# Shaping a nanobody against NifX

The target is the bacterial nitrogen fixation protein NifX: MNTKITVEGDRSMNDAMKVAFATKDMEEINAHFGGAREFVVYNVSKEGFSLCEVIKTDTTGIEDDDKTDFRVRALRGVNIMYCESIGGTAAAKVIRAGIHPMKVNEPTLIEDILKSLVAMINSNPPPWIKRIIHMQTEHDIRQDRWAEGE

The starting binder is a nanobody: QVQLVESGGGLVQPGGSLRLSCAASGFNFSDYDMNWVRQPPGKGLEWVSDISWFGGYATYADSVEGRFTIIRDNDKKMVYLQMTSLKTEDTAVYYCARGSNTLLPPDWLAGLKYEGQGTQVTVSS

Numbering runs sequentially along each chain, with no antibody scheme, and residues belong to the binder unless marked as the target's. All structures and changes in binding here come from computation, not experiment.

The site spans helices, strands and loops. The binder's CDR2 loop lays W53, F54 and Y57 across target I86, A91, I95 and H100, while D31 forms a salt bridge with target K103. CDR3 follows the target helix carrying S116 and M120 to a proline stretch, target P125 to P127.

## CDR3 and the edges of the site

Problem: What does P106Y do to the starting design?

Solution: P106Y is predicted to bind worse. The proline rests on target A119, with backbone hydrogen bonds to target S123 and N124. The tyrosine variant cannot be placed reliably, perhaps because it is bulkier and less rigid.

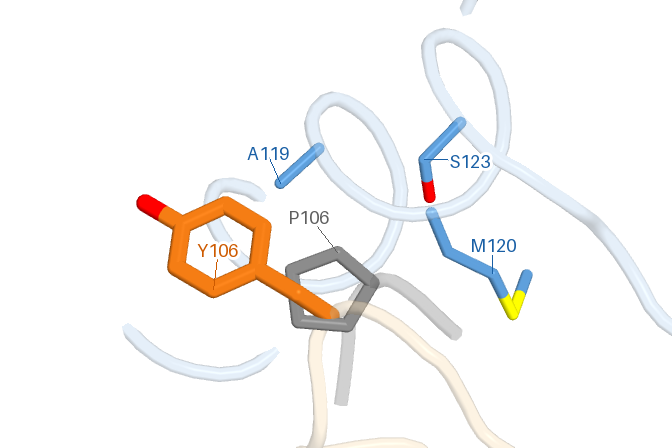
P106Y beside target A119, M120 and S123, with the old side chain gray, the new one orange and target residues blue. The close-ups each come from a single predicted structure, whose polar contacts are dashed; a bond that most other predictions lack is treated as absent in the text.

Problem: Does S30I make a difference?

Solution: S30I leaves predicted affinity about the same and is not kept. Both side chains only graze target K103.

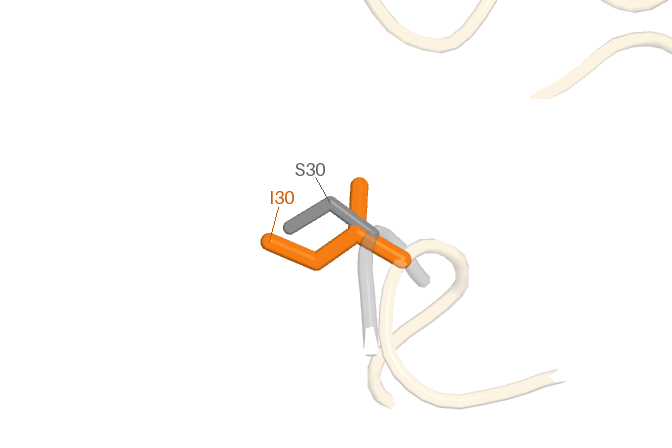
S30I, with no target residue near enough to draw.

Problem: How does T102L+P106W+L109Y fare?

Solution: Predicted affinity is lower. T102 normally lies against target T108, and L109 skims target N124, but this variant has no dependable binding mode. Losing P106 again may contribute.

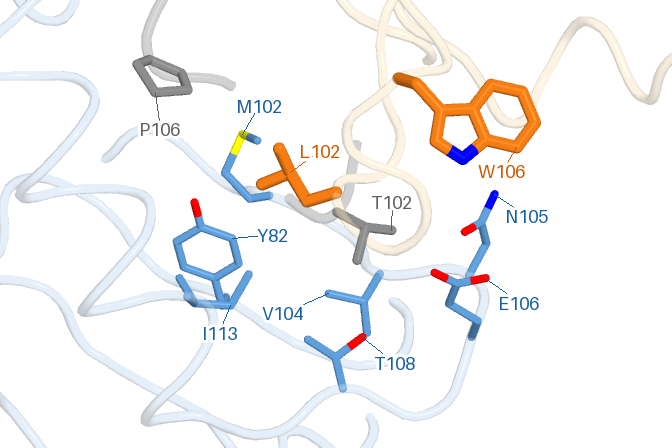
T102L and P106W overlaid on the earlier pose, with target Y82, V104, T108 and I113.

Problem: What happens with Y57L?

Solution: Y57L is predicted to bind better and becomes the working design. Tyrosine presses on target I95 and H100, whereas leucine only brushes target H100 and W128. These lighter contacts do not explain the gain.

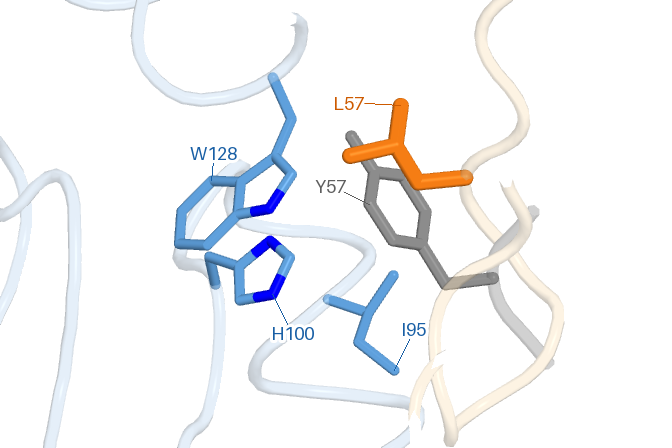
Y57L near target I95, H100 and W128.

Problem: What follows from D31L+T102A+P106M?

Solution: Predicted affinity is far lower, with no trustworthy pose. Leucine cannot reproduce the salt bridge to target K103, and the proline against target A119 is gone, but the replacements' effects cannot be separated.

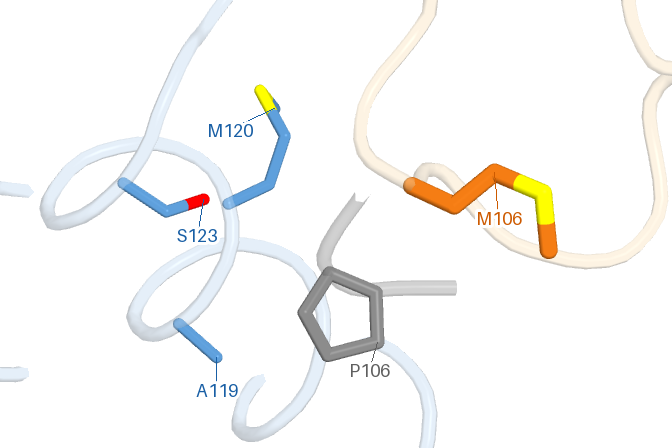
P106M near target A119, M120 and S123.

## The proline stretch and the CDR2 patch

Problem: How does W108M affect binding?

Solution: W108M is predicted to bind far worse. Tryptophan covers target N124 through P127 and hydrogen bonds to the backbone of target N124 and P125. The methionine variant finds no clear placement, plausibly because prolines stack well against broad aromatic rings.

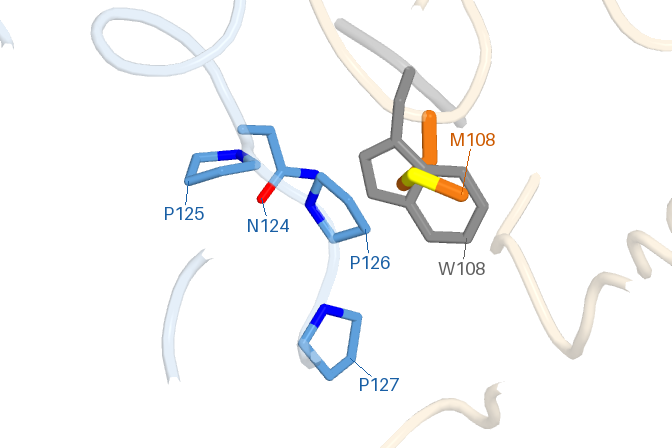
W108M beside target N124 through P127.

Problem: What about D33T+D50I+L104F?

Solution: This trio lowers predicted affinity. F104 keeps leucine's contacts and adds target M102, L117 and W128, while positions 33 and 50 hardly engage. However, the pose shifts. Despite some gains elsewhere, W53 stops packing on target P101, and D107 and W108 lose contacts with target N124, which may outweigh the new packing.

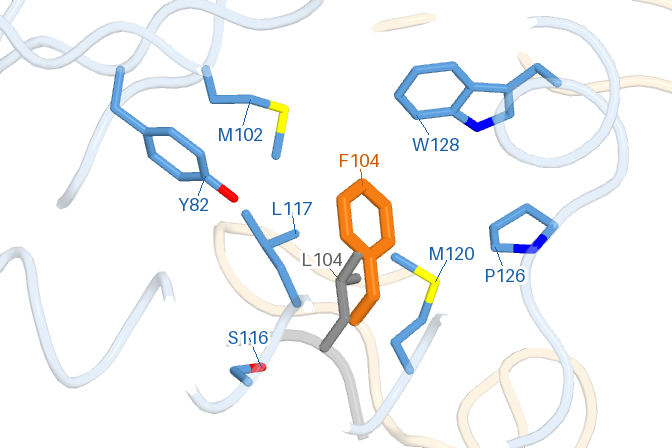
L104F among target M102, S116, L117, M120 and W128.

Problem: Where does W53Y+F54W+W108L lead?

Solution: The variant is predicted to bind far worse, and its pose is uncertain. It alters both the aromatic pair around target P101 and the ring on the proline stretch. Given W108M, losing that ring is a likely contributor.

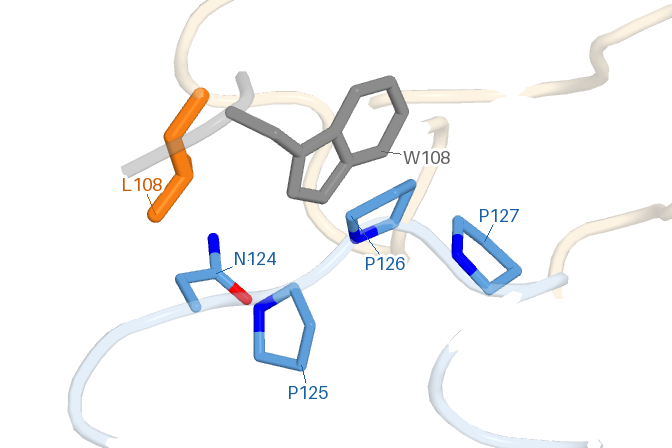
W108L overlaid on the earlier pose, beside target N124 through P127.

Problem: How does L57F compare with the working design?

Solution: L57F has lower predicted affinity, although phenylalanine sits more firmly on target H100 and W128. Leucine outperforms both aromatics, suggesting that a smaller aliphatic side chain suits this spot.

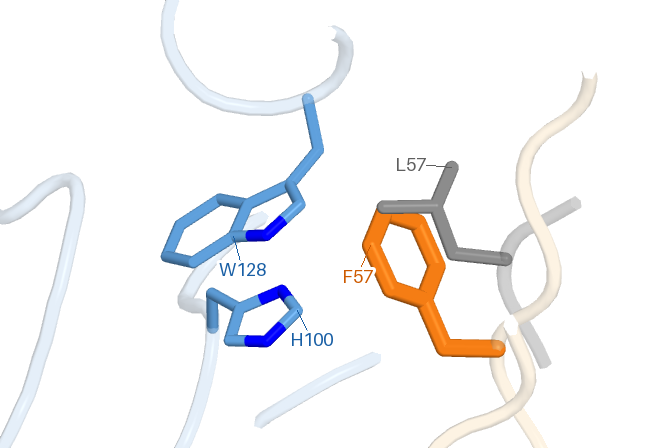
L57F near target H100 and W128.

Problem: What is the effect of W108Y?

Solution: W108Y is predicted to bind worse. No convincing pose emerges, so tyrosine's smaller ring may not match tryptophan's coverage of the target prolines.

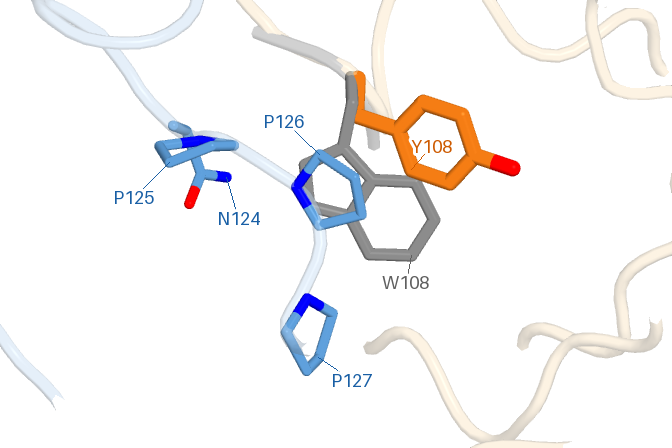
W108Y beside target N124 through P127.

## CDR3 along the target helix

Problem: What does P105N do?

Solution: Predicted affinity is far higher, and P105N joins Y57L in the working design. Proline grazes target M120, and asparagine only skims target S116 and M120, but the surroundings change. T59 gains packing on target P127 and L103 on target M102, while T102 gains a backbone hydrogen bond to target Y82.

Meanwhile L103 leaves target I113, L104 leaves target M120, and P106 loses its bond to target S123. Removing proline's backbone restraint probably lets the loop settle differently.

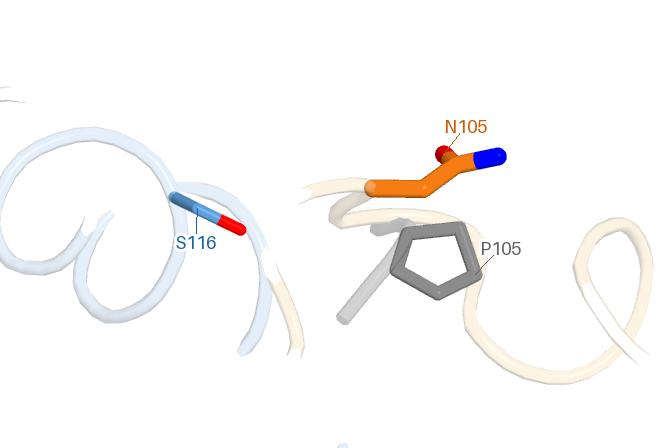
P105N near target S116.

Problem: How does N101V play out?

Solution: N101V is predicted to bind worse. Both residues lightly touch target M102, K103 and N105, but valine loses faint contacts with target Y82 and V104. A side chain able to hydrogen bond may suit these partly polar surroundings.

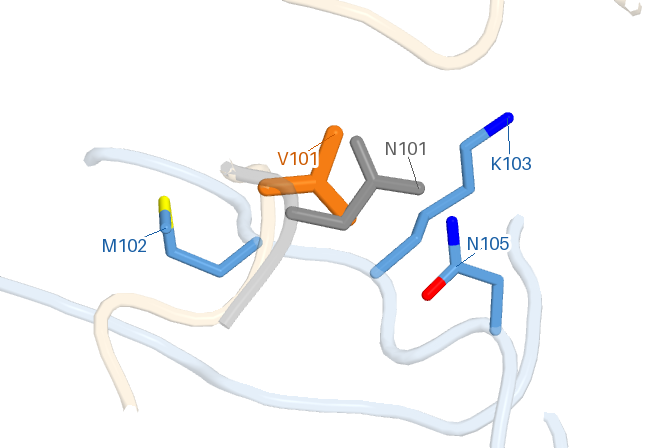
N101V near target M102, K103 and N105.

Problem: What comes of S52F+N105F+W108Y?

Solution: Predicted affinity falls sharply. F52 gains packing on target H100 and F105 merely brushes target M120, while Y108 covers only P126 of the target prolines. F54 also moves from target H100 and P101 toward target G88 and A91. No single cause is isolated.

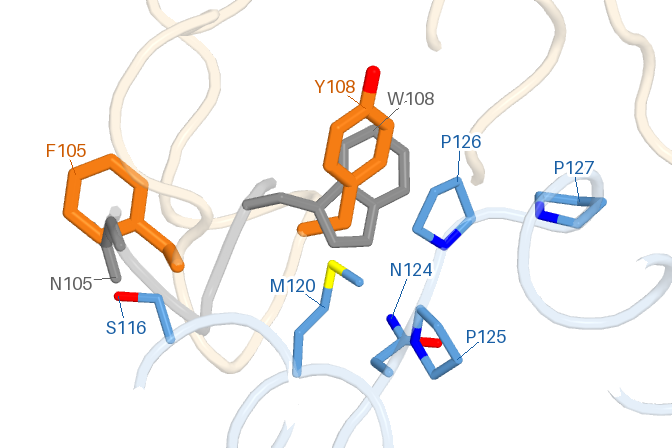
W108Y and N105F with target S116, M120 and N124 through P127.

Problem: How does W108Y behave alone, now that N105 is present?

Solution: W108Y is again predicted to bind worse. It loses packing on target P125 and P127 and the hydrogen bond to target N124's backbone. The drop is smaller than in the previous round, suggesting that S52F, N105F or both added harm there.

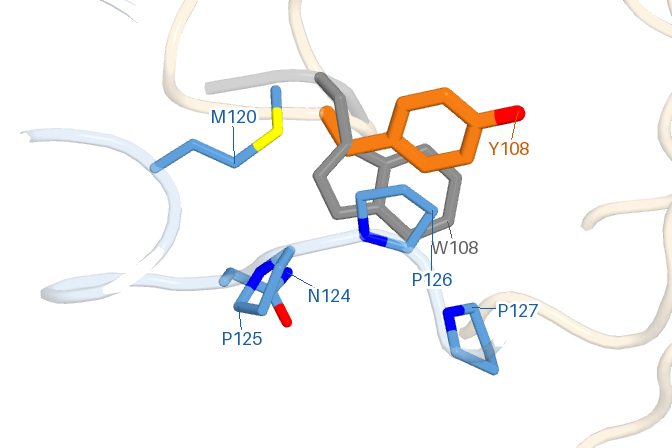
W108Y with target M120 and N124 through P127.

Problem: Does L103I, a swap between isomers, matter?

Solution: L103I is predicted to bind far worse. Leucine now nestles against target M102, M120 and W128, with a backbone hydrogen bond to target S116. Isoleucine just grazes target I113 and S116. Branching next to the backbone probably spoils the fit in this hydrophobic pocket.

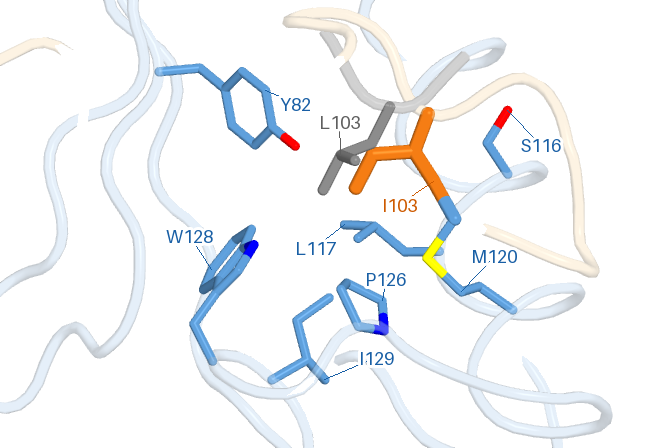
L103I among target Y82, S116, L117, M120 and W128.

## CDR2 and the flanks of CDR3

Problem: What does N28T+S52N+A58T bring?

Solution: The combination is predicted to bind better, and all three enter the working design. N52 lightly meets target I95, H100 and P101, where serine had no stable contact, and neither threonine engages steadily. W53 gains target A91 and F54 trades target H100 and P101 for G88 and A91, while L57 loses target W128. No single replacement can take the credit.

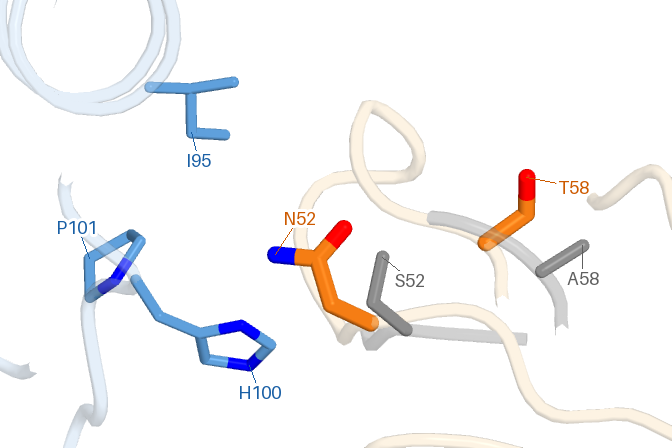
S52N and A58T with target I95, H100 and P101.

Problem: How does T102I fare?

Solution: T102I gives far lower predicted affinity. Isoleucine keeps the backbone bond to target Y82 and packing on target V104, and adds target E106. However, N101 loses a hydrogen bond to target N105 and L104 comes off target T108, so the larger side chain may displace its neighbors.

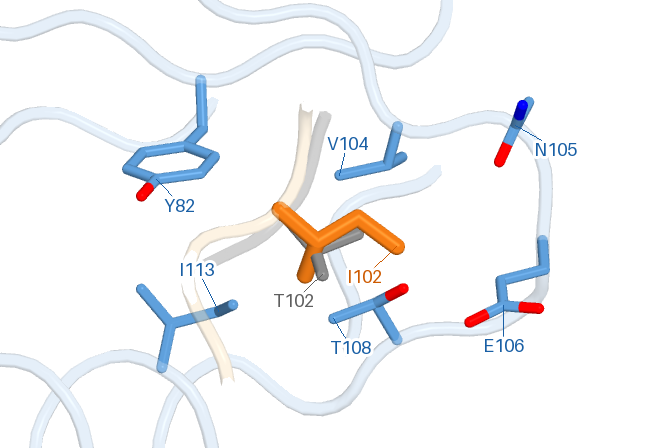
T102I among target Y82, V104, N105, E106 and T108.

Problem: What happens with W108F?

Solution: W108F is predicted to bind worse. Phenylalanine still covers the target prolines but lacks tryptophan's ring NH, and the hydrogen bond to target N124's backbone disappears. That may explain the drop, along with lost packing of W53 on target A91 and L104 on target T108.

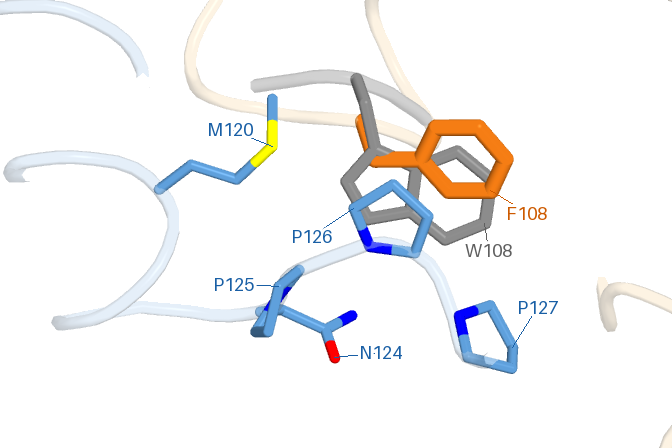
W108F with target M120 and N124 through P127.

## The whole interface

The best design carries N28T+S52N+Y57L+A58T+P105N and is predicted to bind far better than the start, with a confidently modelled interface: QVQLVESGGGLVQPGGSLRLSCAASGFTFSDYDMNWVRQPPGKGLEWVSDINWFGGLTTYADSVEGRFTIIRDNDKKMVYLQMTSLKTEDTAVYYCARGSNTLLNPDWLAGLKYEGQGTQVTVSS

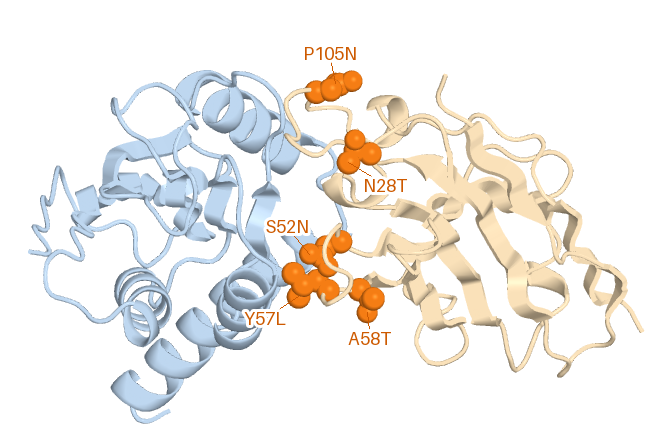
The final complex, with NifX pale blue, the binder pale orange and the changed side chains as orange spheres.

The predictions favor a CDR3 anchored by tryptophan at 108, which both covers the target prolines and donates a hydrogen bond, and by leucine at 103 against target M102, M120 and W128. They also favor small polar residues at 101 and 102, asparagine over proline at 105, and proline at 106. Elsewhere, the best model keeps aromatic W53 and F54 around target A91, leucine at 57, and acidic D31 opposite target K103.

They argue against replacing W108, adding bulk at 106, placing aromatics at 57, or putting β-branched hydrophobic residues at 101 to 103. Extra local packing is a poor guide to predicted affinity here, so judge each replacement by what happens to its neighbors too.